# Nanobody variants against a Smittium cytochrome b5 domain protein

The target is a cytochrome b5 heme-binding domain-containing protein from Smittium.

Target sequence: MPVASNKESGNRRLPRFARLKPGHSHLDWIKLTTSNVDLRGVDSIRPYSLEEVSKHNKRSDCWMIINNRIYNVTPYLPFHPGGKGELMRAAGKDGTQLFMEYHSWVNPHSMLKACLVGFLS

Starting nanobody, numbered sequentially: QVQLQESGGGLVQAGGSLRLSCAASGSISSVESMTWYRQAPGKQREWVATMFRDGDTLYASSVEGRFTLSRDNAKNTVYLQMNSLKPEDTAVYYCNLRLNFQQYWGQGTQVTVSS

Modelled complex:
Amino acid sequence: MPVASNKESGNRRLPRFARLKPGHSHLDWIKLTTSNVDLRGVDSIRPYSLEEVSKHNKRSDCWMIINNRIYNVTPYLPFHPGGKGELMRAAGKDGTQLFMEYHSWVNPHSMLKACLVGFLS
Amino acid sequence: QVQLQESGGGLVQAGGSLRLSCAASGSISSVESMTWYRQAPGKQREWVATMFRDGDTLYASSVEGRFTLSRDNAKNTVYLQMNSLKPEDTAVYYCNLRLNFQQYWGQGTQVTVSS
């Protein structure tokens, strides 16, 4: 279970936690990432331009740049503690800050390794 | 502006080893990534390996298990240790550095692997 510090602030965006559907806990995510299901959707890892990444900006096809790595976060959307809509704010873009607001205690690559499609060129 | 100089290339028999160096004119501790690419005659430039600021690395599937990246921040240098070399590894190897949304390229160093 992710743990976040929530403080009210008139001038800052704070993490908001969504009520996730059954079967979408962090443990459920770990089980999915350790299965043999293809979560990447690409044949091999390679560099991508910002323009290439930006095309993957839909709920059905969502990529995100986090610390210069690019992840297919489409299968992760239902598991995100802030909810799908919150993560979609950075769809096809650099979402490092947004992601770290919900996972400041976790290495993003450790969570999303199975979804890695490449890195930003 | 950052300048990059590759070295360490040469002729080696298949199964041999080489270590490439990429020396930067400034600090590499804060760069976003340092990447090796290679280009064989008549082919497109292909990605080989990347090291990120946090020290994590990625390798193309064709070299994984044979090539290893390392760095020496005091010398502003990234190394590519190439083991178990194959003739298909023959190429000019280029170092690339990403800093402040800009890319910088070295001149390249030739690696030739004979059978």
């Amino acid at each position: 279970m992710p743990v976040a510090s929530n403080k009210e602030s008139g001038n800052r965006r704070l993490p908001r936690f969504a009520r996730l559907k059954p079967g979408h806990s962090h443990l459920d995510w770990i089980k999915l990432t350790t299965s043999n299901v293809d979560l990447r959707g690409v044949d091999s890892i390679r560099p991508y331009s910002l323009e290439e990444v930006s095309k993957h900006n839909k709920r059905s096809d969502c990529w995100m740049i986090i610390n210069n790595r690019i992840y297919n976060v489409t299968p992760y959307l239902p598991f995100h503690p802030g909810g799908k809509g919150e993560l979609m704010r950075a769809a096809g873009k650099d979402g490092t800050q947004l992601f770290m607001e919900y996972h400041s205690w976790v290495n993003p690559h450790s969570m999303l390794k199975a979804c890695l499609v490449g890195f930003l060129s | 502006q950052v300048q990059l100089q590759e070295s360490g290339g040469g002729l080696v028999q298949a199964g041999g080893s080489l270590r490439l160096s990429c020396a930067a004119s400034g600090s590499i501790s804060s760069v976003e990534s340092m990447t090796w690419y290679r280009q064989a005659p008549g082919k497109q430039r292909e990605w080989v390996a990347t090291m990120f600021r946090d020290g994590d690395t990625l390798y193309a599937s064709s070299v994984e298990g044979r090539f290893t990246l390392s760095r020496d921040n005091a010398k502003n240098t990234v190394y590519l240790q190439m083991n178990s070399l194959k003739p298909e590894d023959t190429a000019v190897y280029y170092c690339n550095l990403r800093l402040n949304f800009q890319q910088y390229w070295g001149q390249g160093t030739q690696v030739t692997v004979s059978s």

All structures and binding effects here are predicted by computation, and none is measured.

## CDR contacts with target Asn68, Leu116 and the chain's end

The starting design is the first reference. Variant 1 combines Glu32→Gln, Leu58→Phe and Arg98→Ala. In the reference, Glu32 (CDR1) grazes target Asn68, Leu58 (CDR2) rests against target Leu116, and Arg98 (CDR3) lies on target Leu120 while hydrogen-bonding to the backbone of target Ser121. In the prediction, the trio appears to compromise binding severely. No reliable pose emerges, and the effects cannot be separated here.

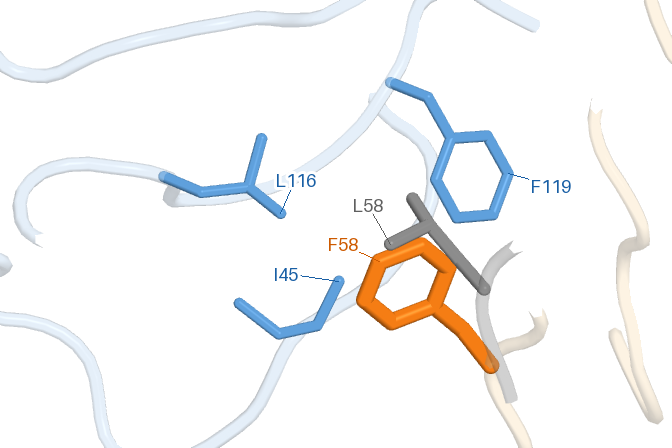
Leu58→Phe near target Ile45, Leu116 and Phe119, with the old side chain gray, the new one orange and target residues blue. Each close-up shows one of several predicted models, with close polar atoms joined by dashes; a bond that most other predictions lack is treated as absent in the text.

Variant 2 tests Glu32→Gln alone, at the faint contact with target Asn68. What it produces is weaker predicted binding. Gln32 makes no lasting contact. The lost negative charge may matter, but the contacts do not explain the decline.

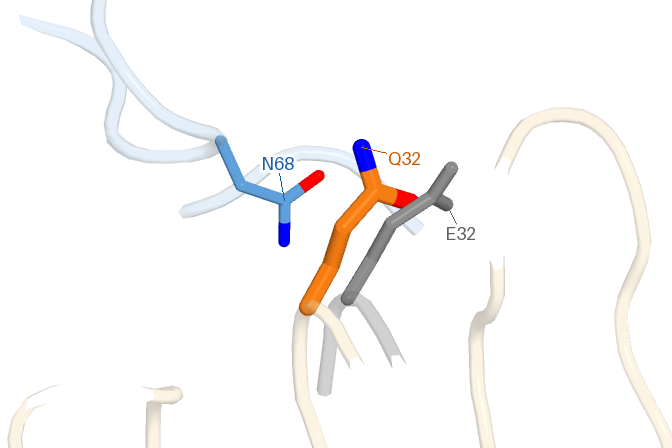
Glu32→Gln beside target Asn68.

Variant 3 makes Leu58→Gln, at the contact with target Leu116. Judged against the reference, it confers greatly diminished modelled binding. The complex has no dependable pose, perhaps because a polar amide is costly to bury against a leucine.

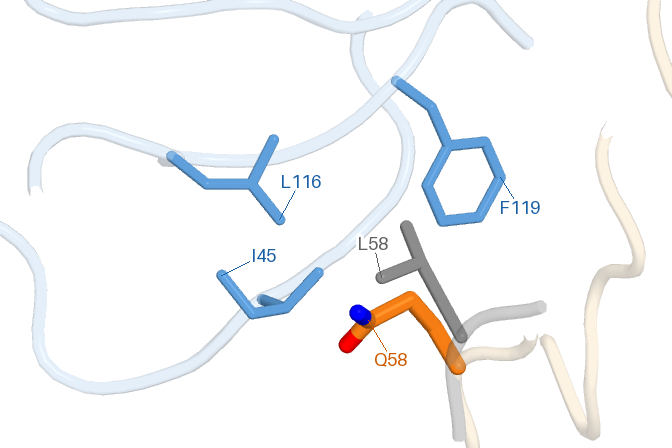
Leu58→Gln with target Ile45, Leu116 and Phe119.

Variant 4 puts a shorter amide at the same contact, Leu58→Asn. Given this mutation, the binder will likely bind far worse. Its placement is again uncertain. Asparagine roughly resembles leucine in shape, so the loss probably reflects polarity.

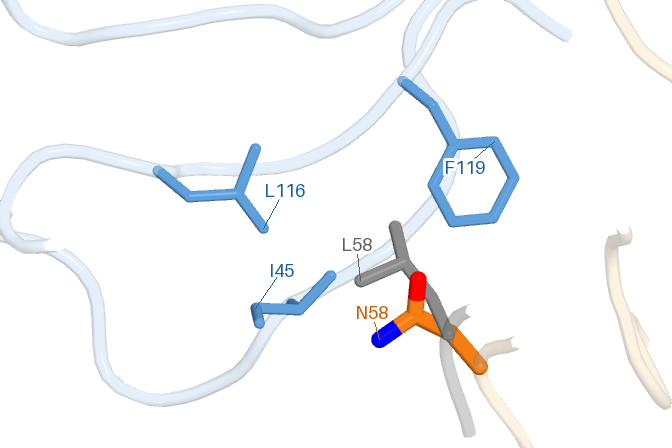
Leu58→Asn with target Ile45, Leu116 and Phe119.

## CDR2 around target Arg69

Variant 5, Phe52→Asp, replaces a ring lying against target Asn68, Arg69 and Phe119. There is reason to expect much weaker binding. No convincing complex forms. Although aspartate could in principle pair with the arginine, this site seems to need nonpolar surface.

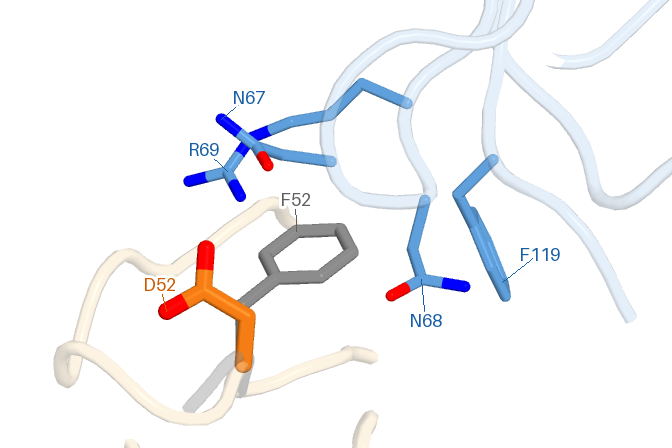
Phe52→Asp, overlaid on the reference pose, with target Asn67, Asn68, Arg69 and Phe119.

Variant 6, Asp54→Leu, changes a residue that forms a salt bridge with target Arg69. Its predicted affinity is far lower than the reference's. The pose is unresolved, plausibly because leucine cannot balance the arginine's charge.

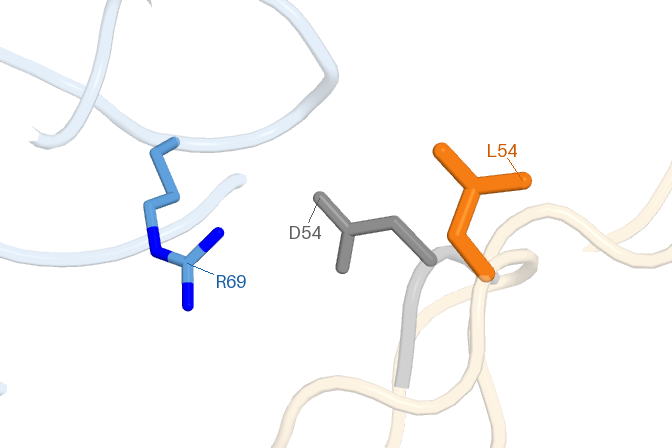
Asp54→Leu beside target Arg69.

## CDR3 at the target's C-terminus, and the CDR2 aspartates

Variant 7, Arg98→Gly, changes the residue that meets target Leu120 and Ser121. By computation, it appears to compromise binding badly. No trustworthy pose remains. Glycine offers no side chain for packing and may also loosen the loop.

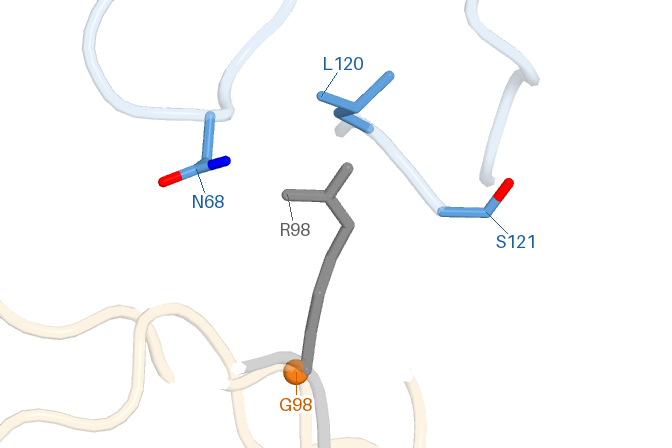
Arg98→Gly, overlaid on the reference pose, with target Asn68, Leu120 and Ser121.

Variant 8 combines Asp54→Glu, Asp56→Gln and Arg98→Ile. The original aspartates pair with target Arg69, while Arg98 meets the target's last residues. The combination produces far weaker predicted binding. Without a settled pose, the loss cannot be traced to one mutation.

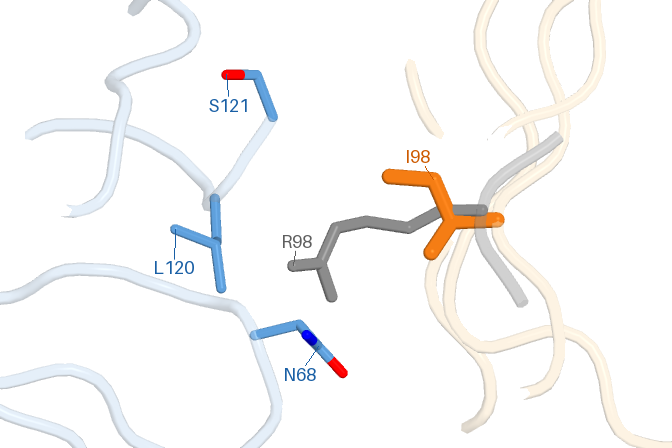
Arg98→Ile in variant 8, overlaid on the reference pose, with target Asn68, Leu120 and Ser121.

Variant 9 isolates Arg98→Ile, opposite target Leu120 and Ser121. Against the reference, it confers sharply diminished predicted binding. The pose is again unreliable. Hydrophobicity alone seems insufficient here, and arginine's reach, charge or hydrogen bonding probably matters.

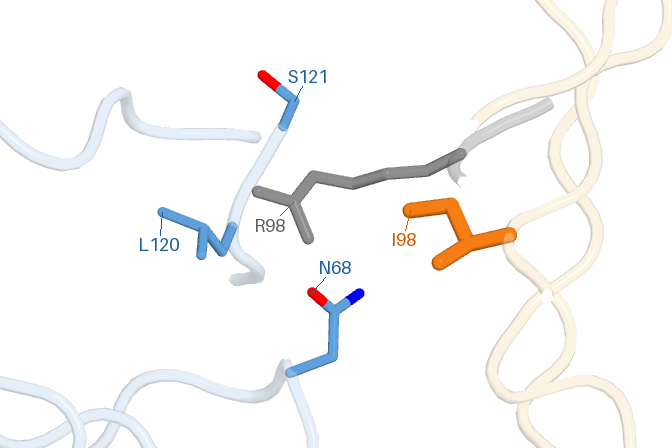
Arg98→Ile with target Asn68, Leu120 and Ser121.

## The target strand at Phe119 and Leu120

Variant 10, Thr50→Ile, alters a CDR2 residue touching target Phe119. With it, the binder is expected to bind better, and this variant becomes the reference. Ile50 keeps the contact, framework Trp47 gains a hydrogen bond to the backbone of target Ile45, and binder Gln103 meets target Ser121. Isoleucine retains threonine's branching but replaces the hydroxyl with hydrocarbon, which probably suits the aromatic ring.

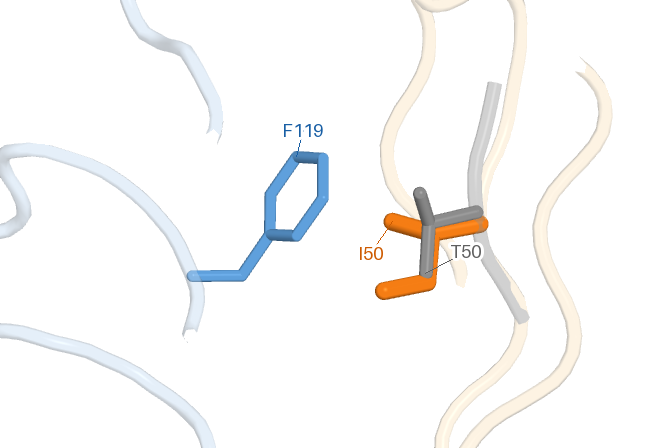
Thr50→Ile beside target Phe119.

Variant 11 adds Phe52→Ile, where the ring contacts target Asn68, Arg69 and Phe119. There is reason to expect stronger binding, and the mutation is carried forward with Ile50. Ile52 keeps the same partners, but the pose shifts. Binder Ser33 now hydrogen-bonds to the backbone of target Leu120, and Ile50 reaches target Pro47 and Ser121. Binder Trp47 gives up its new hydrogen bond and its packing against target Ile45 and Phe119. A smaller, still nonpolar side chain may let the binder settle better along the strand.

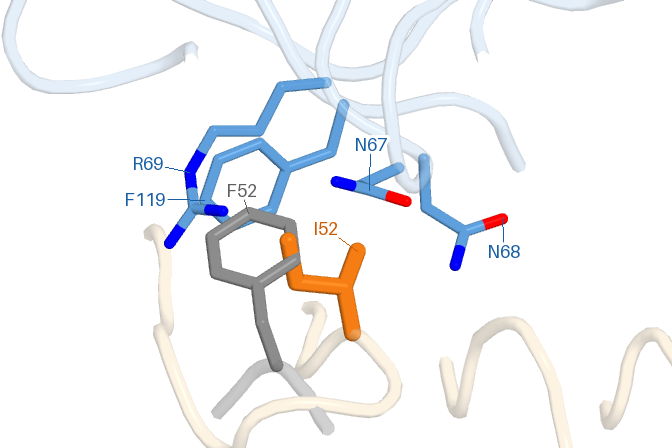
Phe52→Ile with target Asn67, Asn68, Arg69 and Phe119.

Variant 12 makes Arg98→Leu, where the arginine now leans on target Leu120. Its computed affinity is much lower than the reference's. No clear pose is found, suggesting that leucine, like isoleucine, lacks the reach or polar tip needed here.

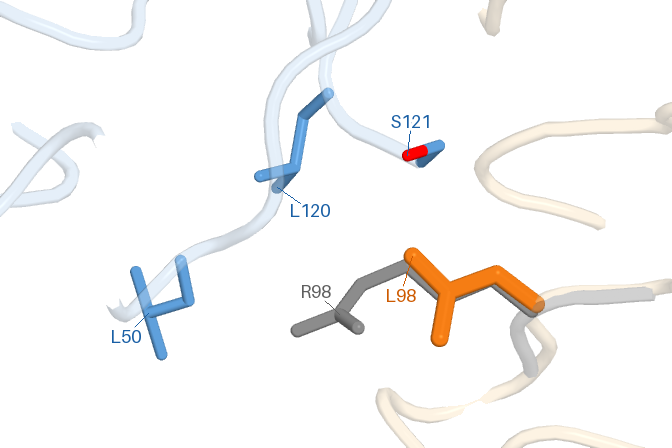
Arg98→Leu, overlaid on the reference pose, with target Leu50, Leu120 and Ser121.

Variant 13 combines Ile50→Thr, Leu58→Trp and Arg98→Phe. In the reference, Ile50 touches target Pro47, Phe119 and Ser121; Leu58 touches target Ile45, Arg46, Gly118 and Phe119; and Arg98 touches target Leu120. As modelled, the set appears to compromise binding heavily.

The binder shifts, leaving Thr50 on target Phe119 alone, Trp58 on target Ile45, Leu116 and Phe119, and Phe98 on target Asn67 and Asn68. Binder Glu32 replaces Asp54 in pairing with target Arg69, Ile52 trades target Asn68 for His109, and Ser33 loses its hydrogen bond. The bulky rings may force a poorer fit, though the reversion at position 50 could contribute.

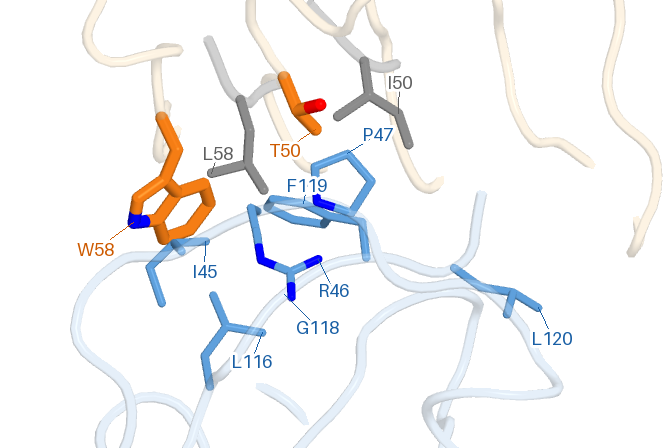
Leu58→Trp and Ile50→Thr with target Ile45, Arg46, Pro47, Leu116, Gly118, Phe119 and Leu120.

Variant 14 combines Ile50→Thr, Ile52→Tyr and Asp56→Tyr. The old residues all touch target Phe119, with Ile52 also against target Asn68 and Arg69, and Asp56 salt-bridged to that arginine. What these mutations produce is far weaker predicted binding. There is no credible pose. The tyrosines may crowd the site, but neither is tested alone.

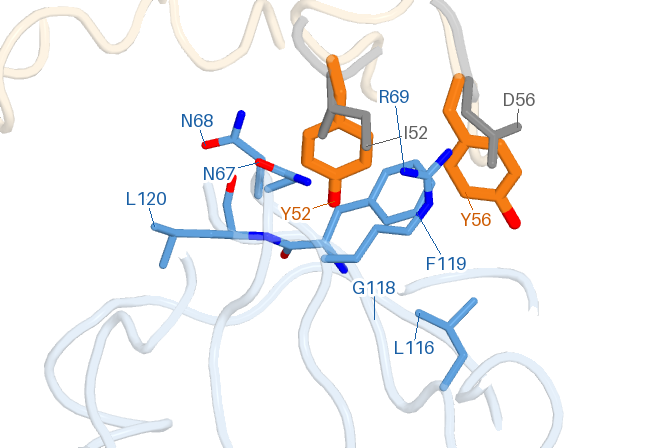
Ile52→Tyr and Asp56→Tyr, overlaid on the reference pose, with target residues including Asn68, Arg69 and Phe119.

## CDR1 and the edges of the interface

Variant 15, Ser33→Phe, changes the residue hydrogen-bonded to the backbone of target Leu120. Judged against the reference, it confers greatly diminished predicted binding. The binder finds no definite placement, probably because the ring lacks serine's hydroxyl and is too large to sit so near the strand.

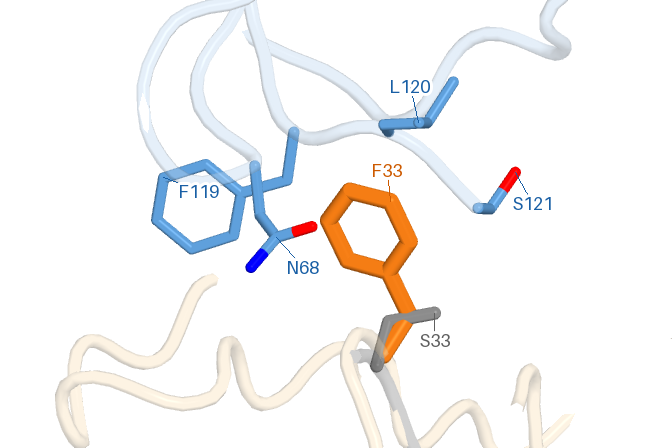
Ser33→Phe, overlaid on the reference pose, with target Asn68, Phe119, Leu120 and Ser121.

Variant 16 combines Glu32→Asn, Asp56→Ala and Phe101→Tyr. Glu32 only brushes target Asn68, Asp56 pairs with target Arg69 and touches target Phe119, and Phe101 (CDR3) has no persistent contact. Given these mutations, the binder is predicted to bind better, and all three enter the reference.

Asn32 packs against target Asn68 and hydrogen-bonds to it, Ala56 stays on target Phe119 without the salt bridge, and Tyr101 reaches target Leu50. Binder Arg98 adds packing with target Leu50 and Ser121, while binder Gln103 loses a hydrogen bond to that serine's backbone. The new contacts plausibly outweigh the losses, but no single mutation can be credited.

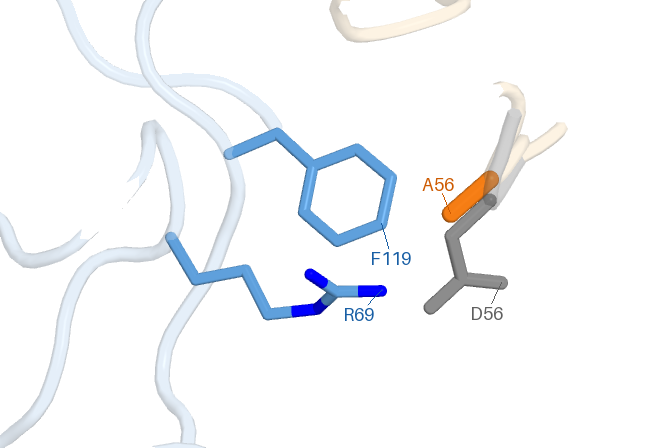
Asp56→Ala with target Arg69 and Phe119.

Variant 17, Asn32→Tyr, replaces the residue that packs against and hydrogen-bonds to target Asn68. Its modelled affinity is far lower than the reference's. Tyr32 still touches that asparagine but lacks the hydrogen bond, suggesting that a short amide has the better geometry.

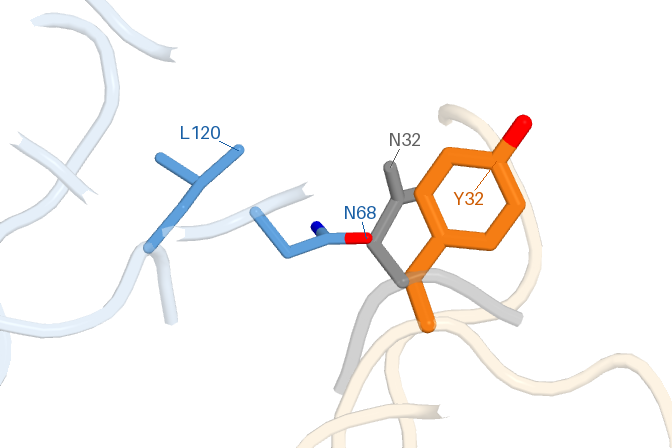
Asn32→Tyr with target Asn68 and Leu120.

## The whole interface

The best design is variant 16, carrying Glu32→Asn, Thr50→Ile, Phe52→Ile, Asp56→Ala and Phe101→Tyr. It is predicted to bind far better than the start, with a confidently modelled interface.

Final sequence: QVQLQESGGGLVQAGGSLRLSCAASGSISSVNSMTWYRQAPGKQREWVAIMIRDGATLYASSVEGRFTLSRDNAKNTVYLQMNSLKPEDTAVYYCNLRLNYQQYWGQGTQVTVSS

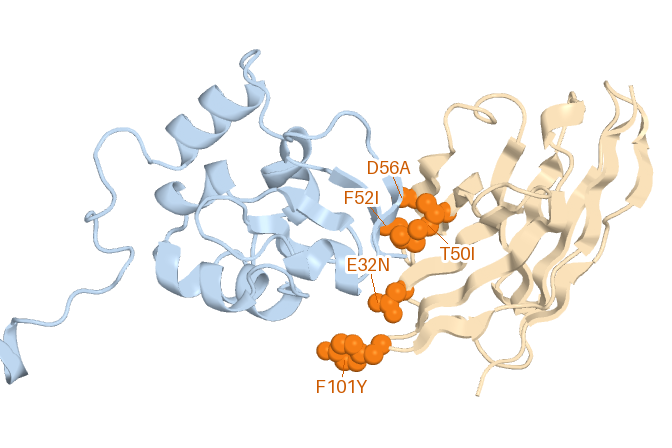
The final complex, with the target pale blue, the binder pale orange and side chains that differ from the start as orange spheres.

The predictions favor medium-sized aliphatic side chains around target Phe119, supplied by binder Ile50, Ile52 and Leu58, with Trp47 alongside on target Arg46 and Pro47. Around this patch they favor specific polar partners: Asp54 for target Arg69, a small Ser33 for the backbone of target Leu120, and the long Arg98 for target Leu50, Leu120 and Ser121. Binder Asn32, Ala56 and Tyr101 are favored as a group, in which the salt bridge from position 56 is dispensable.

The predictions disfavor amides at binder position 58, aspartate at 52, leucine at 54, glutamine or tyrosine at 32, and phenylalanine at 33. Aromatic replacements in CDR2 also fare poorly, though they are tested only in combinations. Every variant that replaces Arg98 is predicted to bind far worse.